# Substitutions in a minibinder against a 2'-5' RNA ligase family protein

The target is a 2'-5' RNA ligase family protein from Bacteroidota.

Target sequence: MTVKKYFLAIVIPPPLFEKVEAVKQKLFEQNSLKGALRSPAHITLHRPFEWKEEKENELIETLSAFNFTPTFNVELNNFSFFEPRVIYVDVVPNNDLLNLYNALKLHAKKELKLFNEVNDMRGYHPHVTVAFRDLKKPMFYELKTCFENEKLTGIFAINNFSLLKLEKKWEVLKTFSFNNL

Starting binder sequence: SLSDDDSDFGIFLFVQYVPPNSELEKRLRAYLASLSDEELDRLYAEYDGEAGSELFNRIVAALQ

Co-folded model of the target and the binder:
């Protein structure tokens, strides 16, 4: 019986996908930072969880039953920081995105018995990470001075979410469109 | 080094789970900024999967 790791996310669509990936690639080439390259550019909806791979079809079927009515827009708004070691592209506050996050968290708790998300009432700060795990404090503060004035903006429509599975890297296993009646 | 842990989610992303502009956010940011890279690496290594929310809750409780 094999246990694998999964998470739920909005994968950033083209053409913003390529813009974010280019930032991550530049950080790799210039600063040897590769932590963020292990996943496609995304906004996390549910942090990683374990699931028996033999029951992966049950996971997919349960997620396919999730419904969310609105299609909505998300806006990326330049770089921000979780001091002292995370650089990300910020997401403009969005009630539809918050509602999606909360609805998926409830669905995962109720239907998949996943209780490892952060408790309600604490907050949710959506973001697109470009550097974190292998970014150390001295380099973080150097890069912060560069990124504070850098621009990356764009608006995209969201009508889906994705299930990612950890193999050698995080890979999209399945994408689920909203309004699957 | 942090070698082969493939998780995209570590302790440093904890700030994402507190209300923006709250006193808790300020304390959490100050706490994380006070740690050395070695201490941060140990927290990252302690994080993974389902145990990470328990680590987060312990840190938050200590800051309140």
């Amino acid at each position: 019986m094999t246990v694998k790791k999964y998470f739920l996310a909005i994968v950033i669509p083209p053409p913003l996908f390529e813009k974010v990936e280019a930032v991550k690639q530049k950080l790799f080439e210039q600063n040897s930072l590769k932590g963020a390259l292990r996943s496609p550019a995304h906004i996390t909806l549910h942090r990683p969880f374990e699931w028996k791979e033999e029951k992966e079809n049950e996971l997919i079927e349960t997620l396919s039953a999730f419904n969310f009515t609105p299609t909505f827009n998300v806006e990326l708004n330049n770089f921000s920081f979780f001091e002292p070691r995370v650089i990300y592209v910020d997401v403009v506050p969005n009630n539809d995105l918050l509602n999606l996050y909360n609805a998926l968290k409830l669905h995962a708790k109720k239907e998949l018995k996943l209780f490892n998300e952060v408790n309600d009432m604490r907050g949710y700060h959506p973001h697109v990470t470009v550097a974190f795990r292998d970014l150390k404090k001295p380099m973080f503060y150097e890069l912060k001075t560069c990124f504070e004035n850098e621009k990356l903006t764009g608006i995209f429509a969201i009508n889906n979410f994705s299930l990612l599975k950890l193999e050698k890297k995080w890979e999209v296993l399945k994408t689920f469109s909203f309004n699957n009646l | 080094s942090l070698s082969d842990d493939d998780s995209d989610f570590g302790i440093f992303l904890f700030v994402q789970y507190v209300p923006p502009n709250s006193e808790l956010e300020k304390r959490l940011r100050a706490y994380l900024a006070s740690l050395s890279d070695e201490e941060l690496d140990r927290l990252y290594a302690e994080y993974d999967g389902e145990a990470g929310s328990e680590l987060f809750n312990r840190i938050v409780a200590a800051l309140q």

All structures, and whether each change helps or harms binding, are computational predictions that no measurement has confirmed.

## Round 1: alanine in place of Tyr47

Binder Tyr47, in helix 3, lies against target Arg47 and hydrogen-bonds to it. With alanine here, predicted affinity rises sharply, and the variant becomes the incumbent, the design on which further substitutions are made.

Ala47 bonds to target Arg47 through its backbone, and the binder shifts. In helix 1, Ile11 gains target Val86 and Phe132, and Val15 gains Val86, while binder Phe12 leaves target Arg85 and Val86. Removing the bulky ring may let helix 1 settle more favorably against this hydrophobic surface.

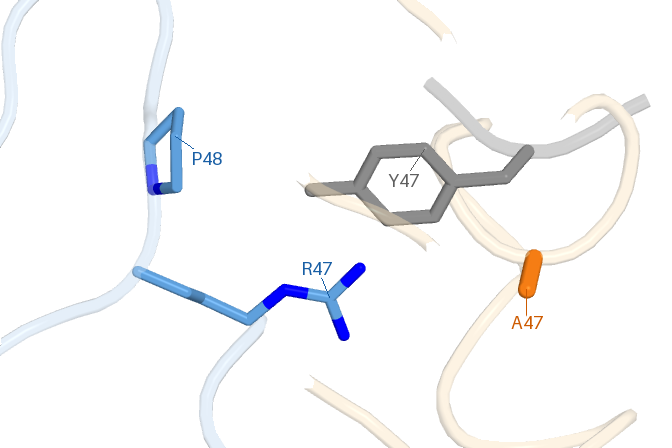
Alanine (orange) in place of Tyr47 (gray), with target Arg47 and Pro48 (blue). Here and below, any dashes link polar atoms that lie close in one sampled model; the text follows the consensus of the predictions, so the two can differ.

## Round 2: aspartate in place of Gly49

Aspartate adds a charge at binder Gly49, a loop residue that only grazes target Arg47. The variant ranks about the same and is not kept. Asp49 finds no lasting partner, which suggests that an acid gains little merely by being near an arginine.

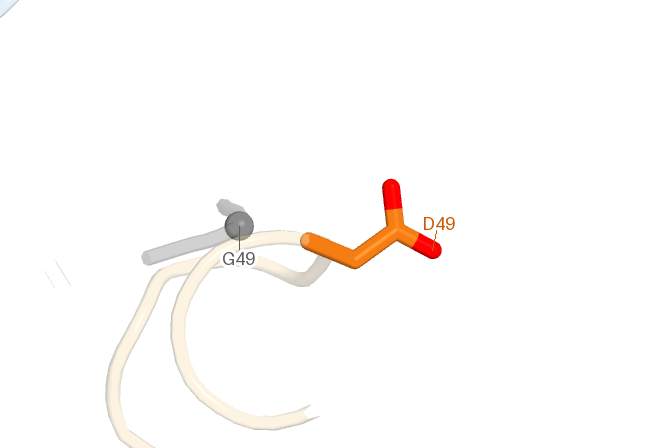
Aspartate in place of Gly49, with no target residue near enough to draw.

## Round 3: glutamine in place of Leu35, tryptophan in place of Asp41

The binder's loop residue Leu35 makes a backbone hydrogen bond to target Lys137, and its helix 3 residue Asp41 forms salt bridges with target Arg85 and Lys136. Replacing both is predicted to destabilize the complex severely, and the incumbent stands.

The variant cannot be placed reliably on the target. Lost charge pairing is a plausible cause, but this round does not separate the substitutions.

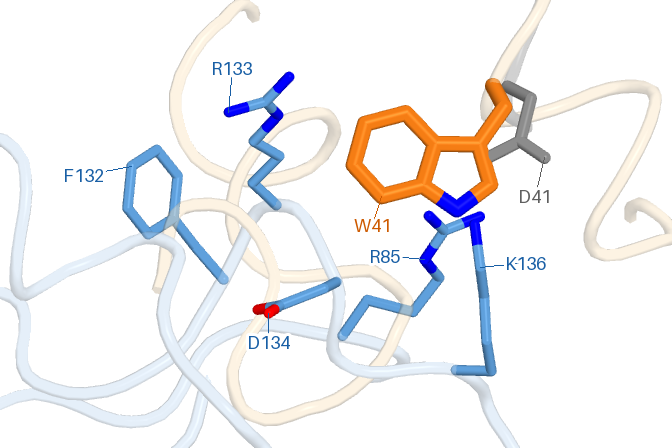
Tryptophan in place of Asp41, overlaid on the earlier pose, with target Arg85, Phe132, Arg133, Asp134 and Lys136.

## Round 4: glutamine in place of Arg29, proline in place of Ser53

Binder Arg29, in helix 2, bonds to the backbone of target Phe81, rests on Phe82 and pairs with Glu83. Binder Ser53, in helix 4, hydrogen-bonds to target Arg47 and the Asn116 backbone. The double variant is a better predicted binder, and both substitutions are carried forward.

Gln29 lies against target Phe82 and Glu83 and bonds to the Glu83 backbone, while Pro53 meets target Glu117 and Val118. Glutamine may fit this edge more compactly, and proline may add nonpolar contact and rigidity, but neither can be credited alone.

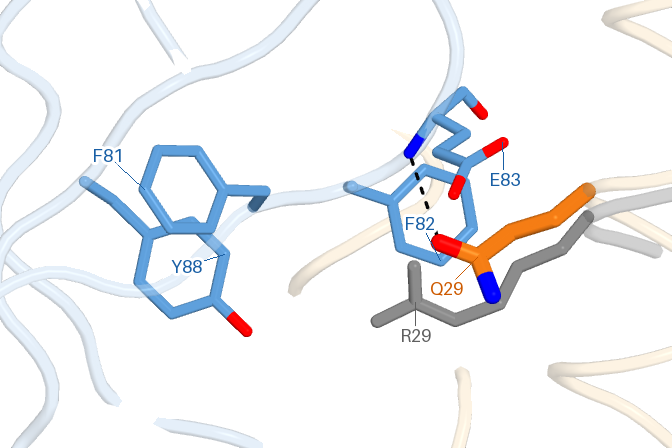
Glutamine in place of Arg29, with target Phe81, Phe82, Glu83 and Tyr88.

## Round 5: histidine in place of Gln29, lysine in place of Phe56

Binder Gln29 contacts target Phe82 and Glu83, and binder Phe56, in helix 4, covers target Val118. Predicted affinity is essentially unchanged by the pair, so neither substitution is retained.

His29 reproduces the glutamine's contacts, including the bond to the target backbone, whereas Lys56 only brushes Val118. Unless opposing effects cancel, the ring at binder position 56 appears dispensable.

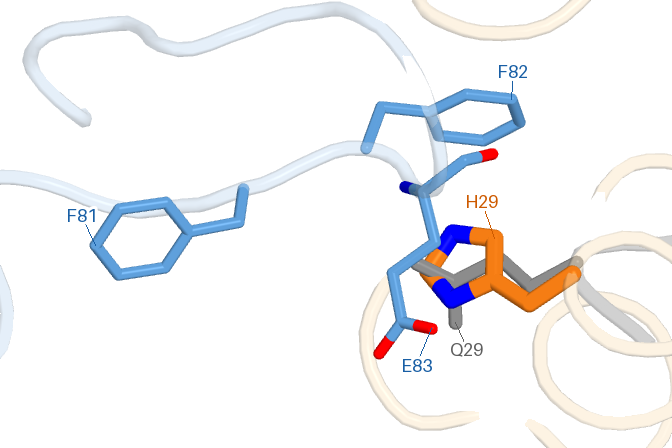
Histidine in place of Gln29, with target Phe81, Phe82 and Glu83.

## Round 6: tryptophan in place of Asp41

Binder Asp41, the salt-bridge partner of target Arg85 and Lys136, is now replaced alone. The variant is far less likely to bind, by the model, and is discarded.

Again no dependable binding pose emerges, so this substitution is sufficient for a loss like that of round 3. A large neutral indole cannot offset the positive charge of this patch and may also crowd it.

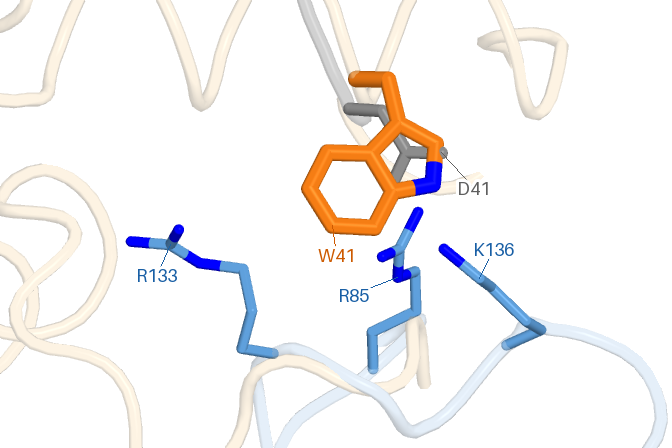
Tryptophan in place of Asp41, overlaid on the earlier pose, with target Arg85, Arg133 and Lys136.

## Round 7: glutamate in place of Phe12

Binder Phe12, in helix 1, has no persistent target contact in the incumbent. Glutamate here is predicted to stabilize the complex, and this variant takes over as incumbent.

Glu12 hydrogen-bonds to target His127 and Thr129 and sits against Thr129 and Phe132. The carboxylate probably satisfies polar groups that a phenyl ring cannot, turning an idle position into a specific contact.

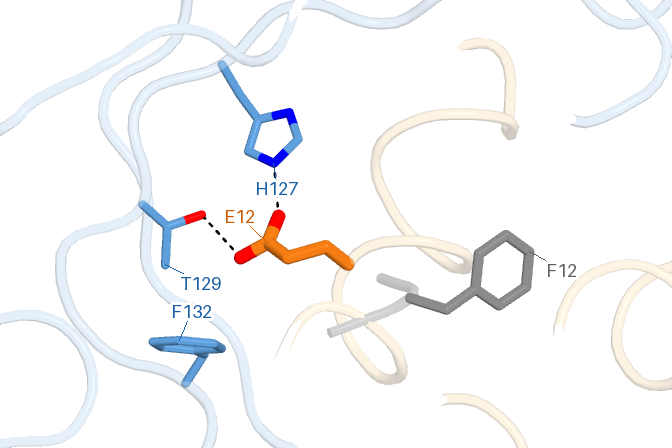
Glutamate in place of Phe12, with the old binder overlaid on the new pose and target His127, Thr129 and Phe132.

## Round 8: glutamate in place of Asp37

Binder Asp37, in helix 3, holds target Arg85 by a salt bridge and a backbone hydrogen bond. It also lies against target Lys136 and Lys137 and bonds to the latter's backbone. The longer acid ranks worse, and aspartate stays.

Glu37 preserves these contacts except the backbone bond to Arg85. The extra methylene may displace the binder's main chain, implying that reach matters here as well as charge.

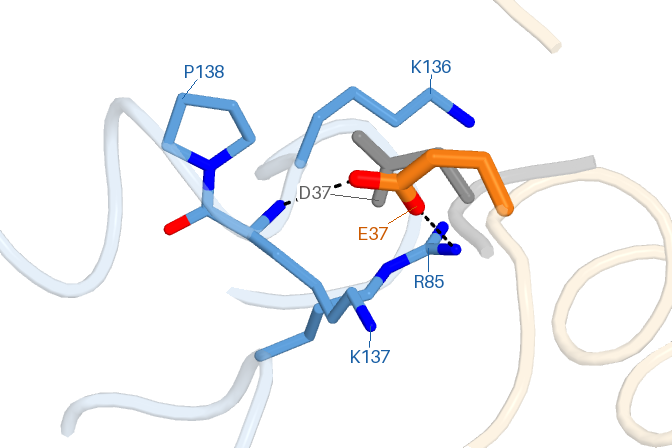
Glutamate in place of Asp37, with target Arg85, Lys136, Lys137 and Pro138.

## Round 9: methionine in place of Ile11, glutamine in place of Val15

In binder helix 1, Ile11 touches target Val86 and Phe132. Binder Val15 nestles among target Phe82, Val86, Tyr88 and His127, with a backbone bond to His125. Predicted affinity falls when both are replaced, and the variant is dropped.

Met11 merely skims target Arg133. Gln15 retains only Phe82 of the former partners and bonds to the target's Glu83 backbone. Loss of close hydrophobic packing is the likely cause, although each substitution's share is unknown.

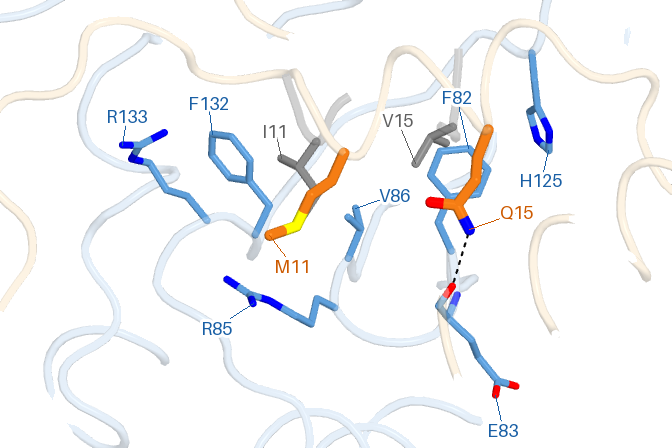
Glutamine in place of Val15 and methionine in place of Ile11, with target Phe82, Glu83, Arg85, Val86, His125, Phe132 and Arg133.

## Round 10: aspartate in place of Glu50

Binder Glu50 occupies a loop and has no stable partner on the target. Shortening it leaves the ranking about level and the incumbent in place. Asp50 makes only glancing contact with target Asn116, probably too little to matter.

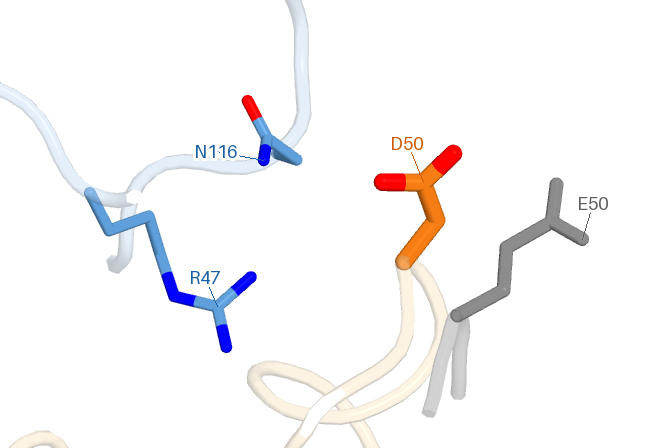
Aspartate in place of Glu50, with target Arg47 and Asn116.

## Round 11: glutamate in place of Leu35

Binder Leu35 engages target Lys137 through its backbone. The glutamate variant is a comparable predicted binder and is not adopted. Glu35 keeps that bond but forms no salt bridge with the lysine, so its charge appears to go unused.

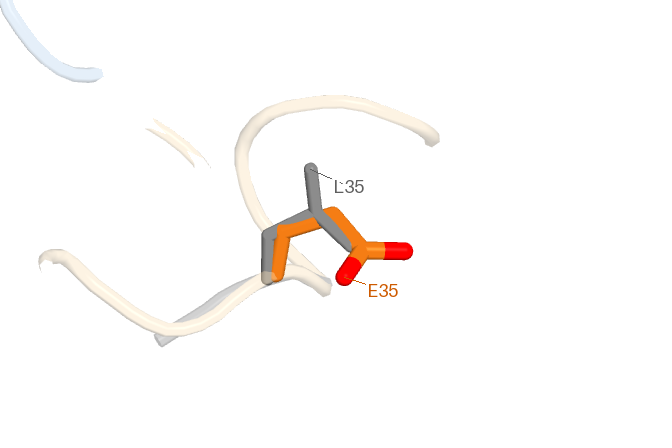
Glutamate in place of Leu35, with no target residue near enough to draw.

## Round 12: glutamine in place of Pro20

Binder Pro20, in the loop after helix 1, rests on target His125. With glutamine, predicted affinity hardly moves, and proline remains. Gln20 keeps that contact and adds hydrogen bonds to target Tyr88 and Asp90. These may only repay the cost of shedding water and ordering a more flexible residue.

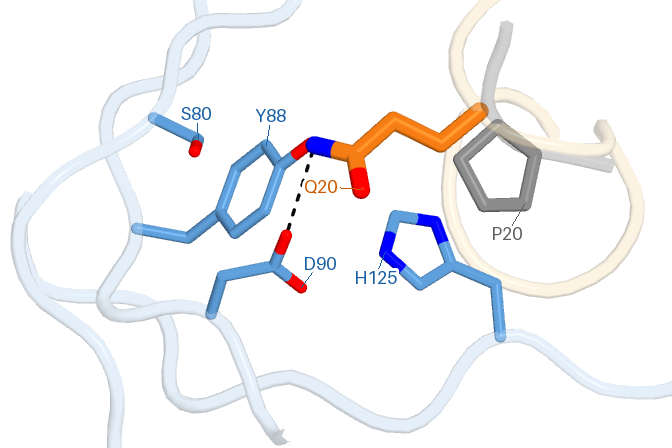
Glutamine in place of Pro20, with target Ser80, Tyr88, Asp90 and His125.

## Round 13: aspartate in place of Leu13, proline in place of Gln16

In binder helix 1, Leu13 leans on target Arg47. Binder Gln16 contacts target Thr44 and Tyr124 and shares a backbone-to-backbone hydrogen bond with His125. The double variant is a poorer predicted binder and is set aside.

Asp13 forms a salt bridge with target Arg47. Pro16 keeps Tyr124 and the backbone bond but trades Thr44 for His127, and binder Phe9 loses target Phe7. Both new residues are poor helix formers, so either might disturb helix 1 enough to outweigh the added charge pair.

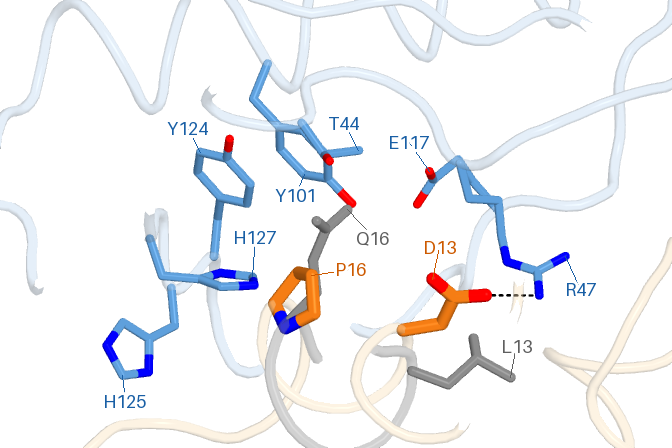
Proline in place of Gln16 and aspartate in place of Leu13, with target Thr44, Arg47, Tyr101, Glu117, Tyr124, His125 and His127.

## Round 14: alanine in place of Asp6

Asp6, in the binder's N-terminal loop, forms a salt bridge with target Lys5. The alanine variant is about as likely to bind, by the model, and is not kept. Ala6 loses the bridge and scarcely reaches target Arg133, while binder Asp8 gains a hydrogen bond to target Trp170. The loop may simply exchange one modest interaction for another.

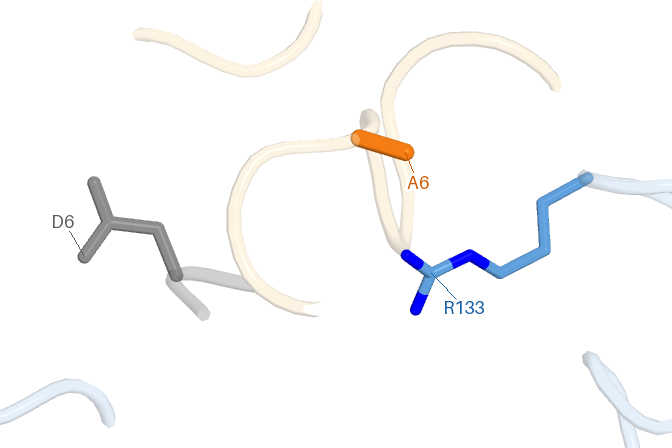
Alanine in place of Asp6, with the old binder overlaid on the new pose and target Arg133.

## Round 15: glutamate in place of Leu2, tryptophan in place of Leu35

Of these binder loop residues, Leu2 makes no consistent target contact, and Leu35 has its backbone bond to target Lys137. The variant ranks alongside the incumbent without replacing it. Glu2 is likewise unengaged and Trp35 retains the bond, suggesting that position 35 has room for bulk but no use for it.

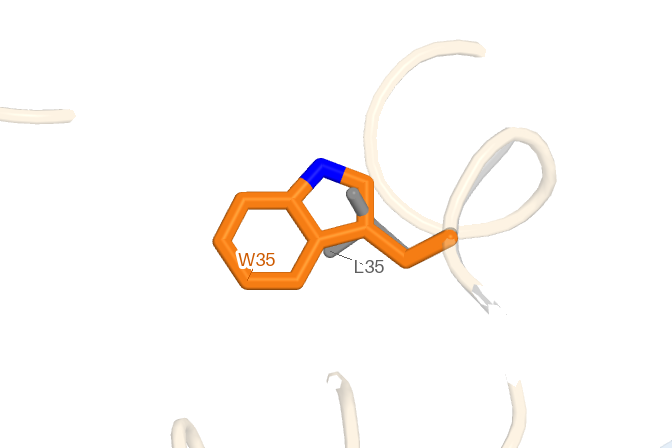
Tryptophan in place of Leu35, with no target residue near enough to draw.

## Round 16: asparagine in place of Tyr17

Binder Tyr17, at the end of helix 1, hydrogen-bonds to target Glu117 and lies against it and Val118. Asparagine leaves the predicted stability of the complex much as it was, and tyrosine stays. Asn17 still touches Val118 and bonds to target Tyr101, while binder Gln16 picks up a bond to Glu117, which may compensate for the missing ring.

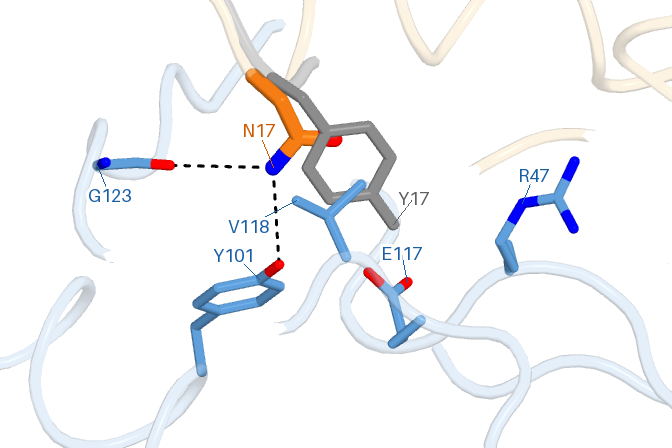
Asparagine in place of Tyr17, with target Arg47, Tyr101, Glu117, Val118 and Gly123.

## Round 17: tyrosine in place of Phe14

Binder Phe14, in helix 1, sits against target Phe82. Adding a hydroxyl has no clear effect on predicted affinity, and the incumbent holds. Tyr14 makes the same contact with no new hydrogen bond to the target, so the rings seem interchangeable.

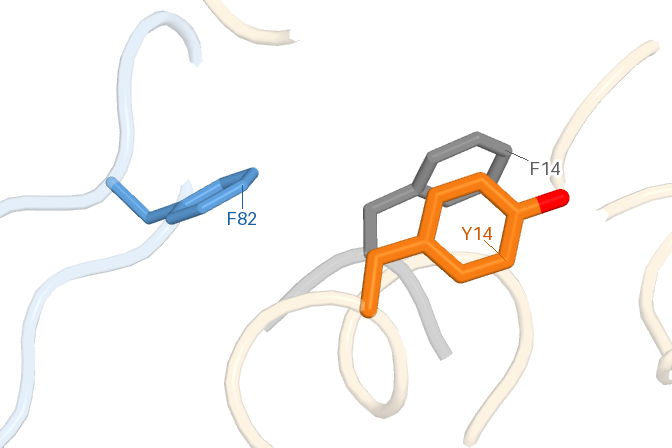
Tyrosine in place of Phe14, with target Phe82.

## Round 18: valine in place of Leu35

Valine shortens binder Leu35, whose backbone bonds to target Lys137. The substitution is predicted to destabilize the complex and is rejected.

Val35 keeps the bond, and although binder Leu13 loses target Arg47, the local contacts do not explain the result. Since glutamate and tryptophan are tolerated, valine's branching next to the main chain may strain the loop.

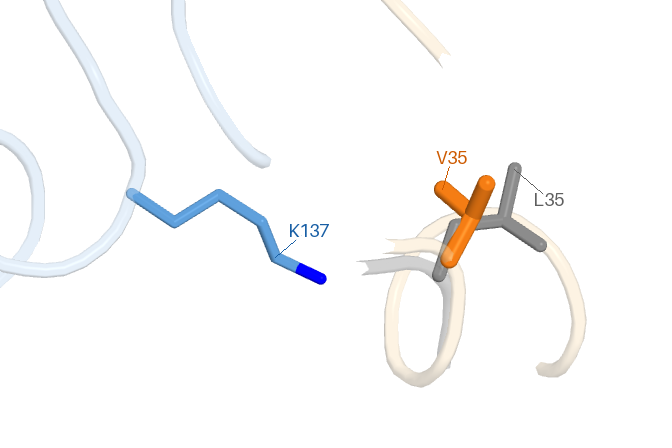
Valine in place of Leu35, with target Lys137.

## The final design and what the target favors

The best design is the incumbent from round 7, which carries Glu12, Gln29, Ala47 and Pro53. It ranks far better than the start, and its interface is predicted with confidence.

Final binder sequence: SLSDDDSDFGIELFVQYVPPNSELEKRLQAYLASLSDEELDRLYAEADGEAGPELFNRIVAALQ

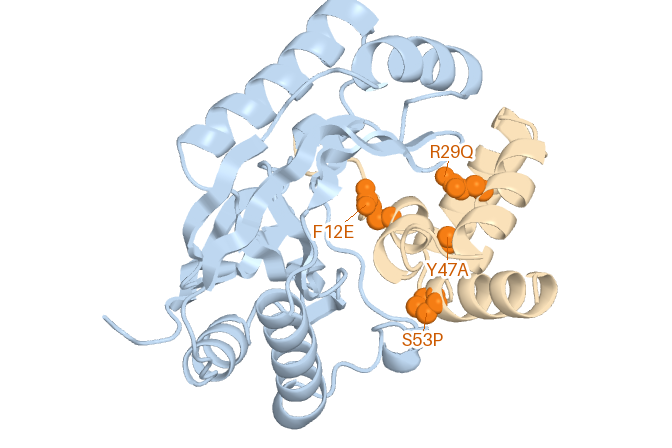
The final complex, with the target pale blue, the binder pale orange and side chains that differ from the start as orange spheres.

In binder helix 1, the predictions favor compact hydrophobic residues at positions 11 and 15, against the target surface formed by Phe82, Val86, Tyr88 and Phe132. Between them, glutamate at position 12 supplies hydrogen bonds to target His127 and Thr129. In helix 3, they favor aspartates at 37 and 41 facing the target's basic Arg85, Lys136 and Lys137, and a small residue at 47. Glutamine at 29 and proline at 53 are favored as a pair.

The predictions argue against tryptophan at binder position 41 above all, and also against a longer acid at 37, valine at 35, methionine at 11 combined with glutamine at 15, and aspartate at 13 combined with proline at 16. The substitutions tried at loop positions 2, 6, 20, 49 and 50 make little predicted difference, even where they add hydrogen bonds or remove a salt bridge.